The target is the magnesium transporter MgtE intracellular domain-containing protein from the Terrabacteria group.

Target sequence: MKYTDLLPFLDREELNKVVQEVMNGELKNVKLDALFPFLDRTTLNELVQHFIEKKDAKMLQRMLPFISRKSVELIYQSAEKGEIPNFEVEQCIPFLGSDQIKQIFRDLIQKESSETESDEDDQEDEEENE

Starting nanobody (VHH), numbered sequentially along the chain: EVQLVESGGGVVQPGGSLRLSCAASGFTLRYYVLYWYRQAAGIERELIASIWGAEYTSYVDSVKGRFTISRDNSENTMYLQMNSLRAEDTGLYYCAAEIRDDDGDPYDYWGQGTLVTVSS

The predicted pose of the binder on its target:
Amino acid sequence: MKYTDLLPFLDREELNKVVQEVMNGELKNVKLDALFPFLDRTTLNELVQHFIEKKDAKMLQRMLPFISRKSVELIYQSAEKGEIPNFEVEQCIPFLGSDQIKQIFRDLIQKESSETESDEDDQEDEEENE
Amino acid sequence: EVQLVESGGGVVQPGGSLRLSCAASGFTLRYYVLYWYRQAAGIERELIASIWGAEYTSYVDSVKGRFTISRDNSENTMYLQMNSLRAEDTGLYYCAAEIRDDDGDPYDYWGQGTLVTVSS
């Protein structure tokens, strides 16, 4: 019997303690991704911050289905700034809300419009659009 | 939109085998926790098997060693291989997926169920 067999039957308090011990370095070699579906929102939010600080793109990718849209947006923004090496921002798209997708679309269009014409036309067009 | 459709149920003799399928649409099943539940007449629905992440599975004791949960990500389909079937395995079998809402709280989607009858 593997300890992951027990996860669906354990209380969140027990799982929260395990996560805290892992984040503090007191416990090693735990399959944290196995725990994600069974953690409460608060613990998942702490793990998001932890893995952003650790620059752990793989774990952040595995977290995406289990976290809030605000946390997905935080990961997107952090990765877009280059703060999470090897994280592909497109991985966030299936987990974002429609308002967030619309904002990303508008940002990409505005960036491409500025890059294309430039240069001498930008002031007139960009002021009007923002 | 999320949809789950079970198939593969039927009538089988004790000791026989059956494979159930759960086809998912509207989401990529490999990301989420997937479940098989069963419901016998007069009993509440019980969780019998779970699969999540890359390789994690869990079973209730009554099906351990006889049932195998699996998934095929290329077909976006989960399976339950049921061997050494017993009369007690008769019931309506449901697949389910656990998804998180906008705030990160869990939310379940269910299939309609497929009937398995184990009888002599």

All structures and binding outcomes here are computed predictions, and none has been measured in the lab.

## G104Y in CDR3

What happens when G104Y puts a large ring into the binder's CDR3? The mutation is expected to reduce affinity sharply, so the starting design remains the incumbent, the best design so far.

The glycine only grazes target R41, F66, I67 and S68, and with tyrosine there is no reliable predicted complex. The ring may not fit, or the loop may need a backbone shape that glycine adopts more easily.

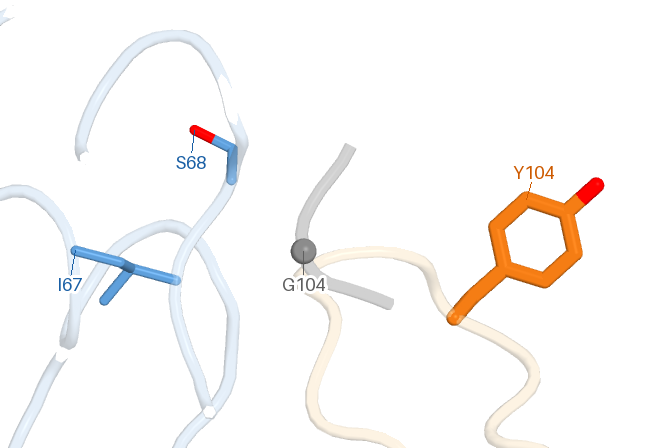
G104Y laid onto the earlier design's pose, with the old residue in gray, the new side chain in orange, and target I67 and S68 in blue. These views use one predicted model apiece and draw its polar contacts as dashes; the text goes by what most predictions agree on, which may be fewer bonds.

## W52M in CDR2

Can a flexible hydrophobic chain replace tryptophan, as in W52M? The result is a large predicted loss.

Binder W52 rests against target L7, P8, A34, P37 and F38, and hydrogen bonds to the backbone of A34. The variant cannot be placed on the target with confidence. Prolines pack well against flat aromatic faces, and methionine offers neither that face nor the ring NH, which probably explains the loss.

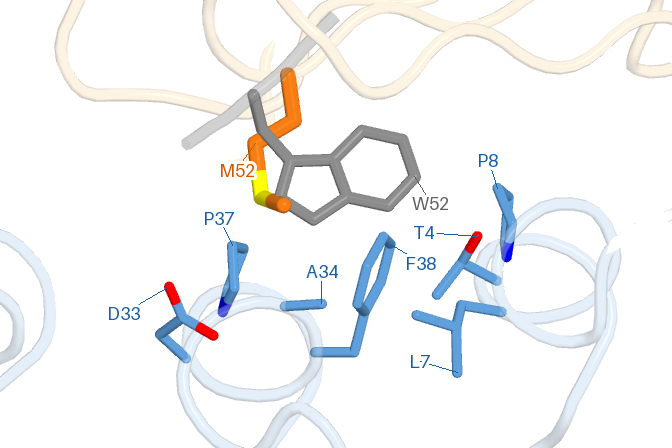
W52M with target T4, L7, P8, D33, A34, P37 and F38.

## Y31V+Y56L in CDR1 and CDR2

How does the binder fare when Y31V+Y56L makes two tyrosines aliphatic? This variant is far inferior by the score.

In the incumbent, Y31 lies against target P65 and F95, while Y56 covers target T4, K31, D33 and A34 and hydrogen bonds to D33. Without those rings and hydroxyls, no dependable binding mode emerges. Either mutation, or both, could be responsible.

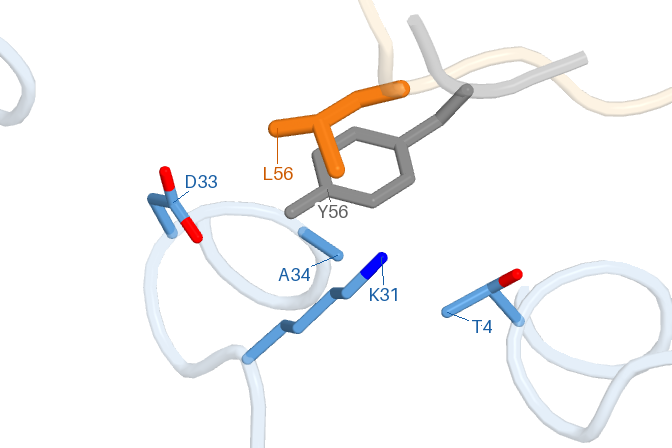
Y56L with target T4, K31, D33 and A34.

## R100A in CDR3

What does trimming an arginine with R100A do? It brings a large predicted loss, and the starting design stays.

Binder R100 hydrogen bonds to the backbone of target P37 and L39 and leans on target F66. Arginine suits such a spot because its long chain can pack while its tip donates to backbone carbonyls. Alanine lacks both the reach and the donors, a likely reason why the variant's placement becomes uncertain.

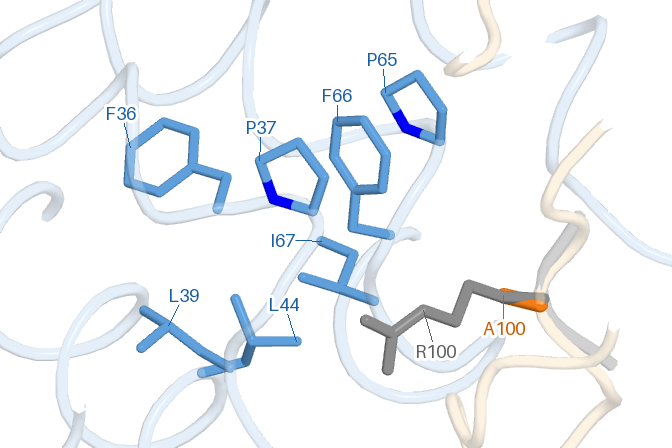
R100A with target F36, P37, L39, L44, P65, F66 and I67.

## S58A in CDR2

What if S58A removes a single hydroxyl? This is expected to enhance affinity, and the variant becomes the incumbent.

The serine hydrogen bonds to the backbone of target D5 and touches target P8. Alanine gives up the bond but packs against both residues, and binder S50 now meets target P8 too. A hydroxyl must shed water to enter an interface, so a plain methyl may be the better bargain beside this proline.

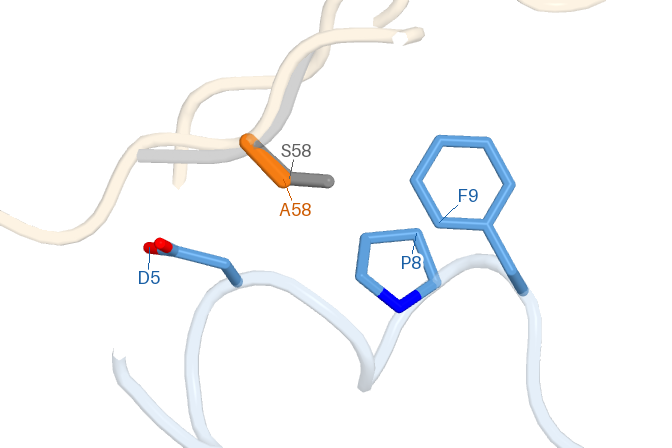
S58A with target D5, P8 and F9.

## D102N in CDR3

Does neutralizing a charge with D102N matter? Predicted affinity is essentially unchanged, so the incumbent keeps D102.

The aspartate meets target R69 through packing, a salt bridge and a hydrogen bond between the two backbones. Asparagine keeps the packing and the backbone bond, and trades the salt bridge for an ordinary hydrogen bond. A neutral polar partner appears to serve about as well.

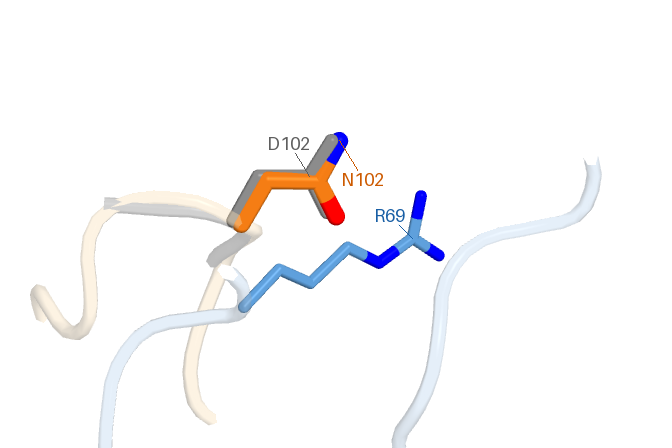
D102N with target R69.

## D103W in CDR3

How does D103W, a much bulkier residue next door, compare? It is superior by the score and joins S58A in the incumbent.

Both side chains make only glancing contact with target R41 and S68, so the contacts do not explain the gain. An effect on the loop's shape or charge is possible.

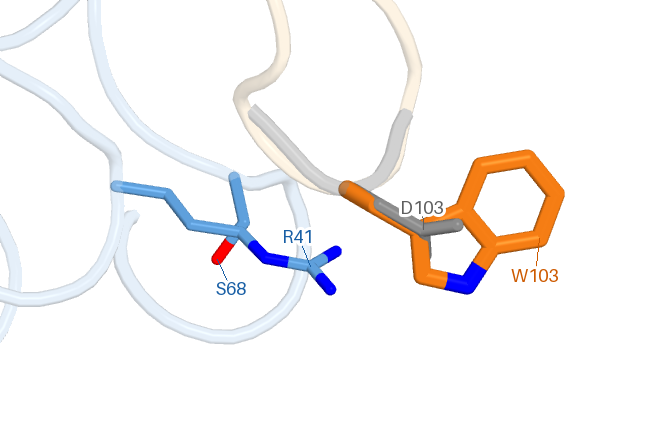
D103W with target R41 and S68.

## V33F in CDR1

What comes of enlarging a hydrophobic contact with V33F? The mutation is expected to reduce affinity and is dropped.

Phenylalanine touches target P37 and F38, just as valine does. Elsewhere, binder V60 gains contact with target F9, but binder L47 loses its contact with F9 and binder S50 parts from target P8. The ring seems to shift the binder without finding any new partner of its own.

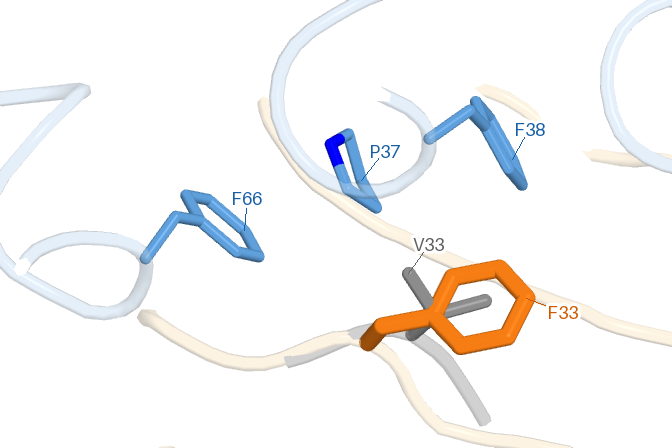
V33F with target P37, F38 and F66.

## W52L in CDR2

Does a branched side chain suit this position, as in W52L? The variant is far inferior to the incumbent by the score.

The incumbent's W52 spans target L7, P8, P37 and F38 and bonds to the backbone of target A34. Leucine yields no trustworthy pose. As with methionine, hydrophobic character alone appears insufficient.

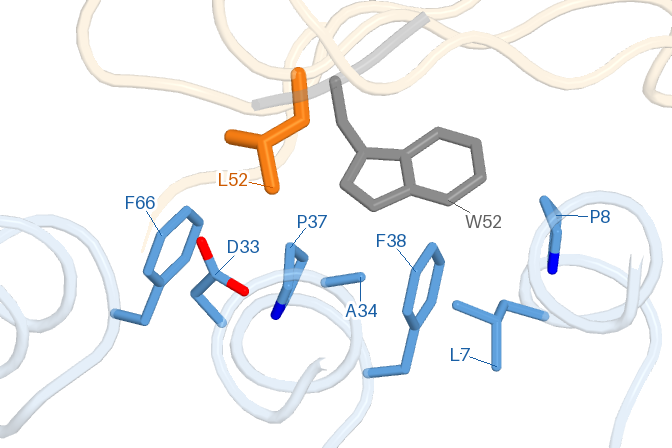
W52L with target L7, P8, D33, A34, P37, F38 and F66.

## A54E+D102E in CDR2 and CDR3

What do the two glutamates of A54E+D102E bring? Together they give a predicted gain, and both are carried forward.

Binder position 54 has no lasting target contact before or after. E102 retains the aspartate's packing, backbone hydrogen bond and salt bridge with target R69, while binder V60 picks up target F9. The longer acid might meet the arginine more comfortably, but neither mutation is tested alone, so the credit belongs to the pair.

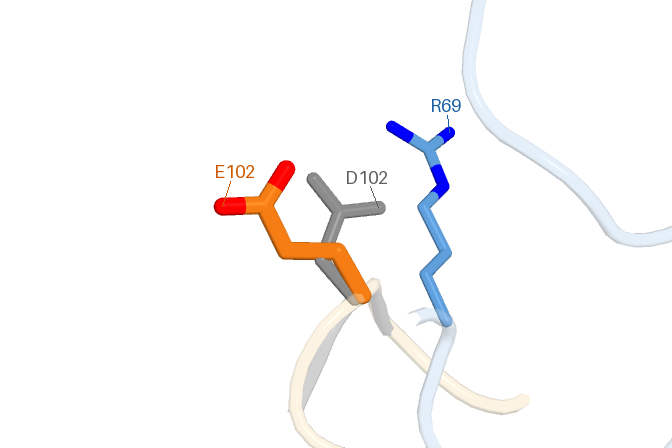
D102E with target R69.

## S50V+G104T in CDR2 and CDR3

How do two beta-branched residues, S50V+G104T, affect the design? They are expected to reduce affinity greatly, and neither is kept.

Binder S50 sits against target P8, and binder G104 skims target R41, F66, I67 and S68. The variant has no convincing bound arrangement. This echoes G104Y and may reflect a need for glycine, though crowding by the valine could also contribute.

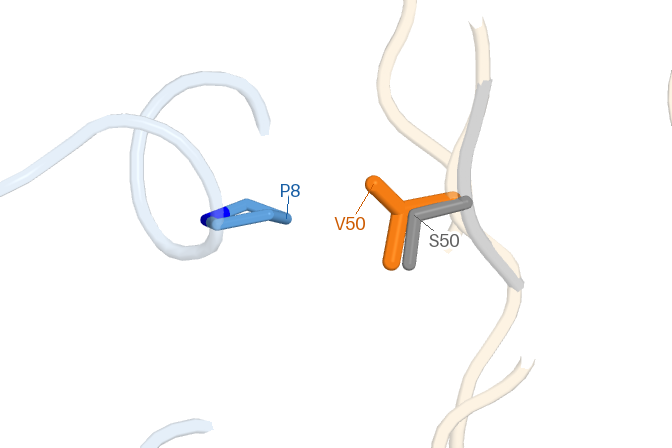
S50V laid onto the earlier design's pose, with target P8.

## W52V in CDR2

Is a compact side chain enough in W52V? The predicted loss is large, and tryptophan stays.

The model can no longer settle where the binder sits. Valine is presumably too short to bridge target L7, P8, P37 and F38 as tryptophan does, and its side chain cannot hydrogen bond to target A34.

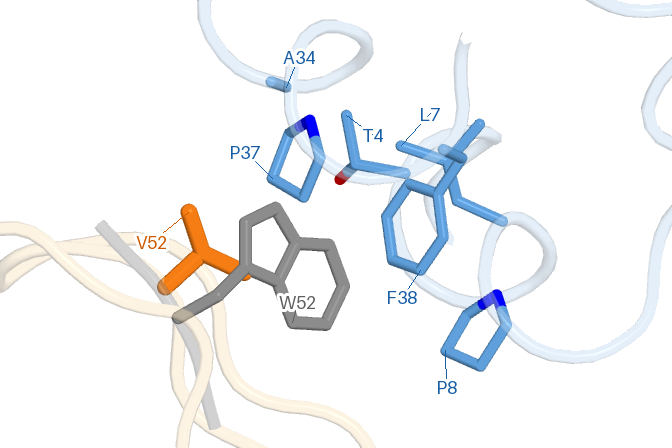
W52V with target T4, L7, P8, A34, P37 and F38.

## L29V in CDR1

Does removing one carbon with L29V make a difference? It yields a predicted gain, making this variant the incumbent.

Neither leucine nor valine touches the target consistently, so the contacts offer no explanation. Position 29 often faces inward in nanobodies, and valine may alter how CDR1 is supported.

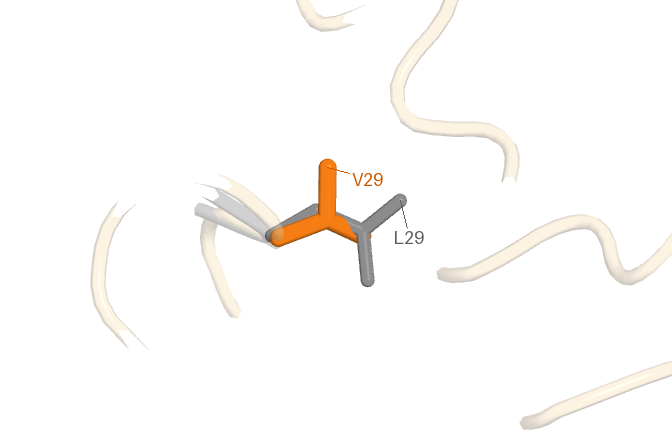
L29V, with no target residue near enough to draw.

## Y56H in CDR2

Can one ring substitute for another in Y56H? Histidine is inferior by the score and is not adopted.

The incumbent's Y56 packs against target T4, D33 and A34 and hydrogen bonds to D33. Histidine retains only the A34 contact. The shorter side chain probably cannot cover the same surface or reach the aspartate.

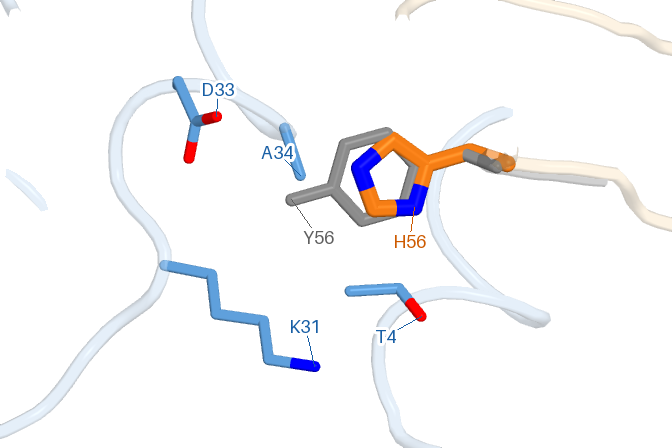
Y56H with target T4, K31, D33 and A34.

## W52K+Y56F in CDR2

What follows when W52K+Y56F adds a charge and removes a hydroxyl? A steep predicted loss leaves the incumbent in place.

No reliable complex is available to inspect. Lysine would bring a charge to the nonpolar patch of target L7, P8, P37 and F38, and phenylalanine would forfeit tyrosine's bond to target D33. The other W52 variants suggest that losing tryptophan could suffice, but the effect of Y56F alone is unknown.

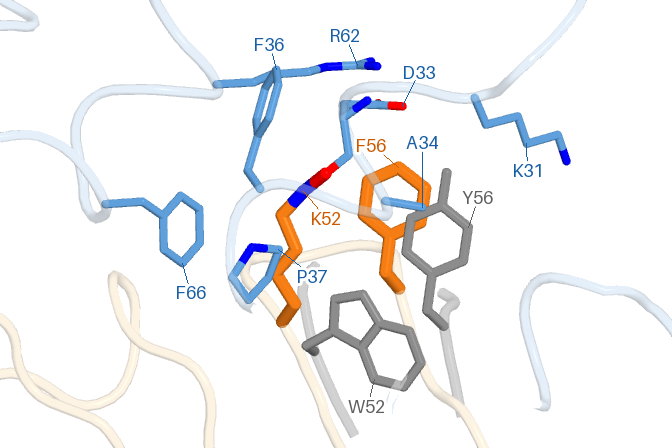
W52K+Y56F with target K31, D33, A34, F36, P37, R62 and F66.

## Y32A in CDR1

What is the effect of removing a ring with Y32A? The variant is about level by the score, so the incumbent keeps Y32.

Tyrosine touches target P65, whereas alanine makes no persistent contact. That interaction seems to add little, perhaps because binder Y31 also covers the proline.

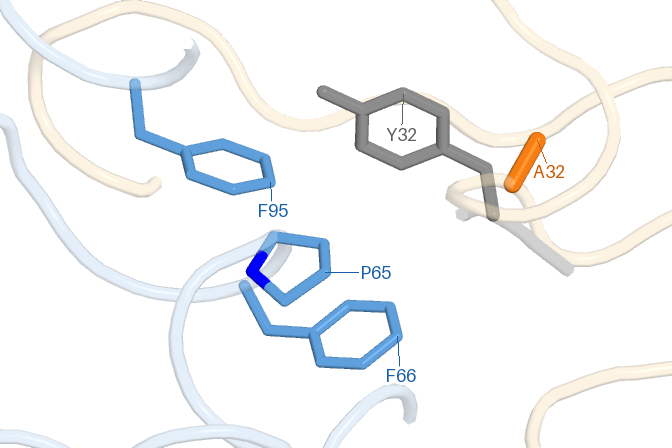
Y32A with target P65, F66 and F95.

## What the target wants from a binder

The best design carries L29V+A54E+S58A+D102E+D103W. It is far superior to the start by the score, and its interface is predicted with confidence.

Final sequence: EVQLVESGGGVVQPGGSLRLSCAASGFTVRYYVLYWYRQAAGIERELIASIWGEEYTAYVDSVKGRFTISRDNSENTMYLQMNSLRAEDTGLYYCAAEIRDEWGDPYDYWGQGTLVTVSS

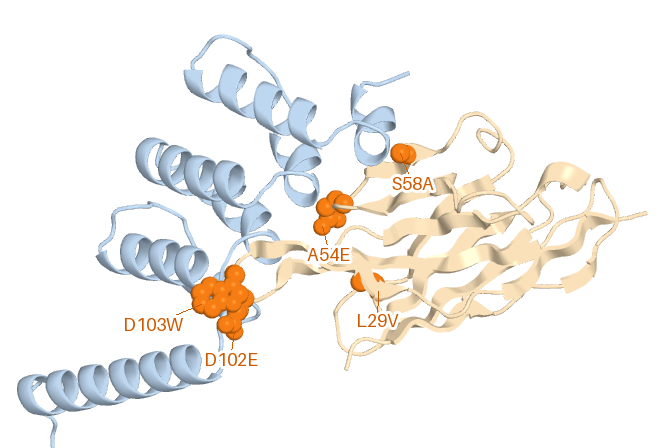
The final complex, with the target in pale blue, the binder in pale orange and side chains that differ from the start as orange spheres.

The predictions favor a binder that covers the target's prolines and phenylalanines while hydrogen bonding to nearby backbone. The clearest requirements are tryptophan at binder position 52, across target P8, P37 and F38, and arginine at 100, reaching the backbone of target P37 and L39. Tyrosine is preferred at 56, where it bonds to target D33.

Around these anchors, the predictions favor small binder residues: alanine at 58, valine at 33 and glycine at 104. Position 102 accepts an acid or an amide opposite target R69, with glutamate favored in combination with E54. Binder E98 and D105 form modelled salt bridges with target R12 and R41, though neither is varied. Binder V29 and W103 are favored for reasons the contacts leave open.

The changes to avoid, by these predictions, are aliphatic replacements for W52, shortening R100 or Y56, and added bulk at 33 or 104.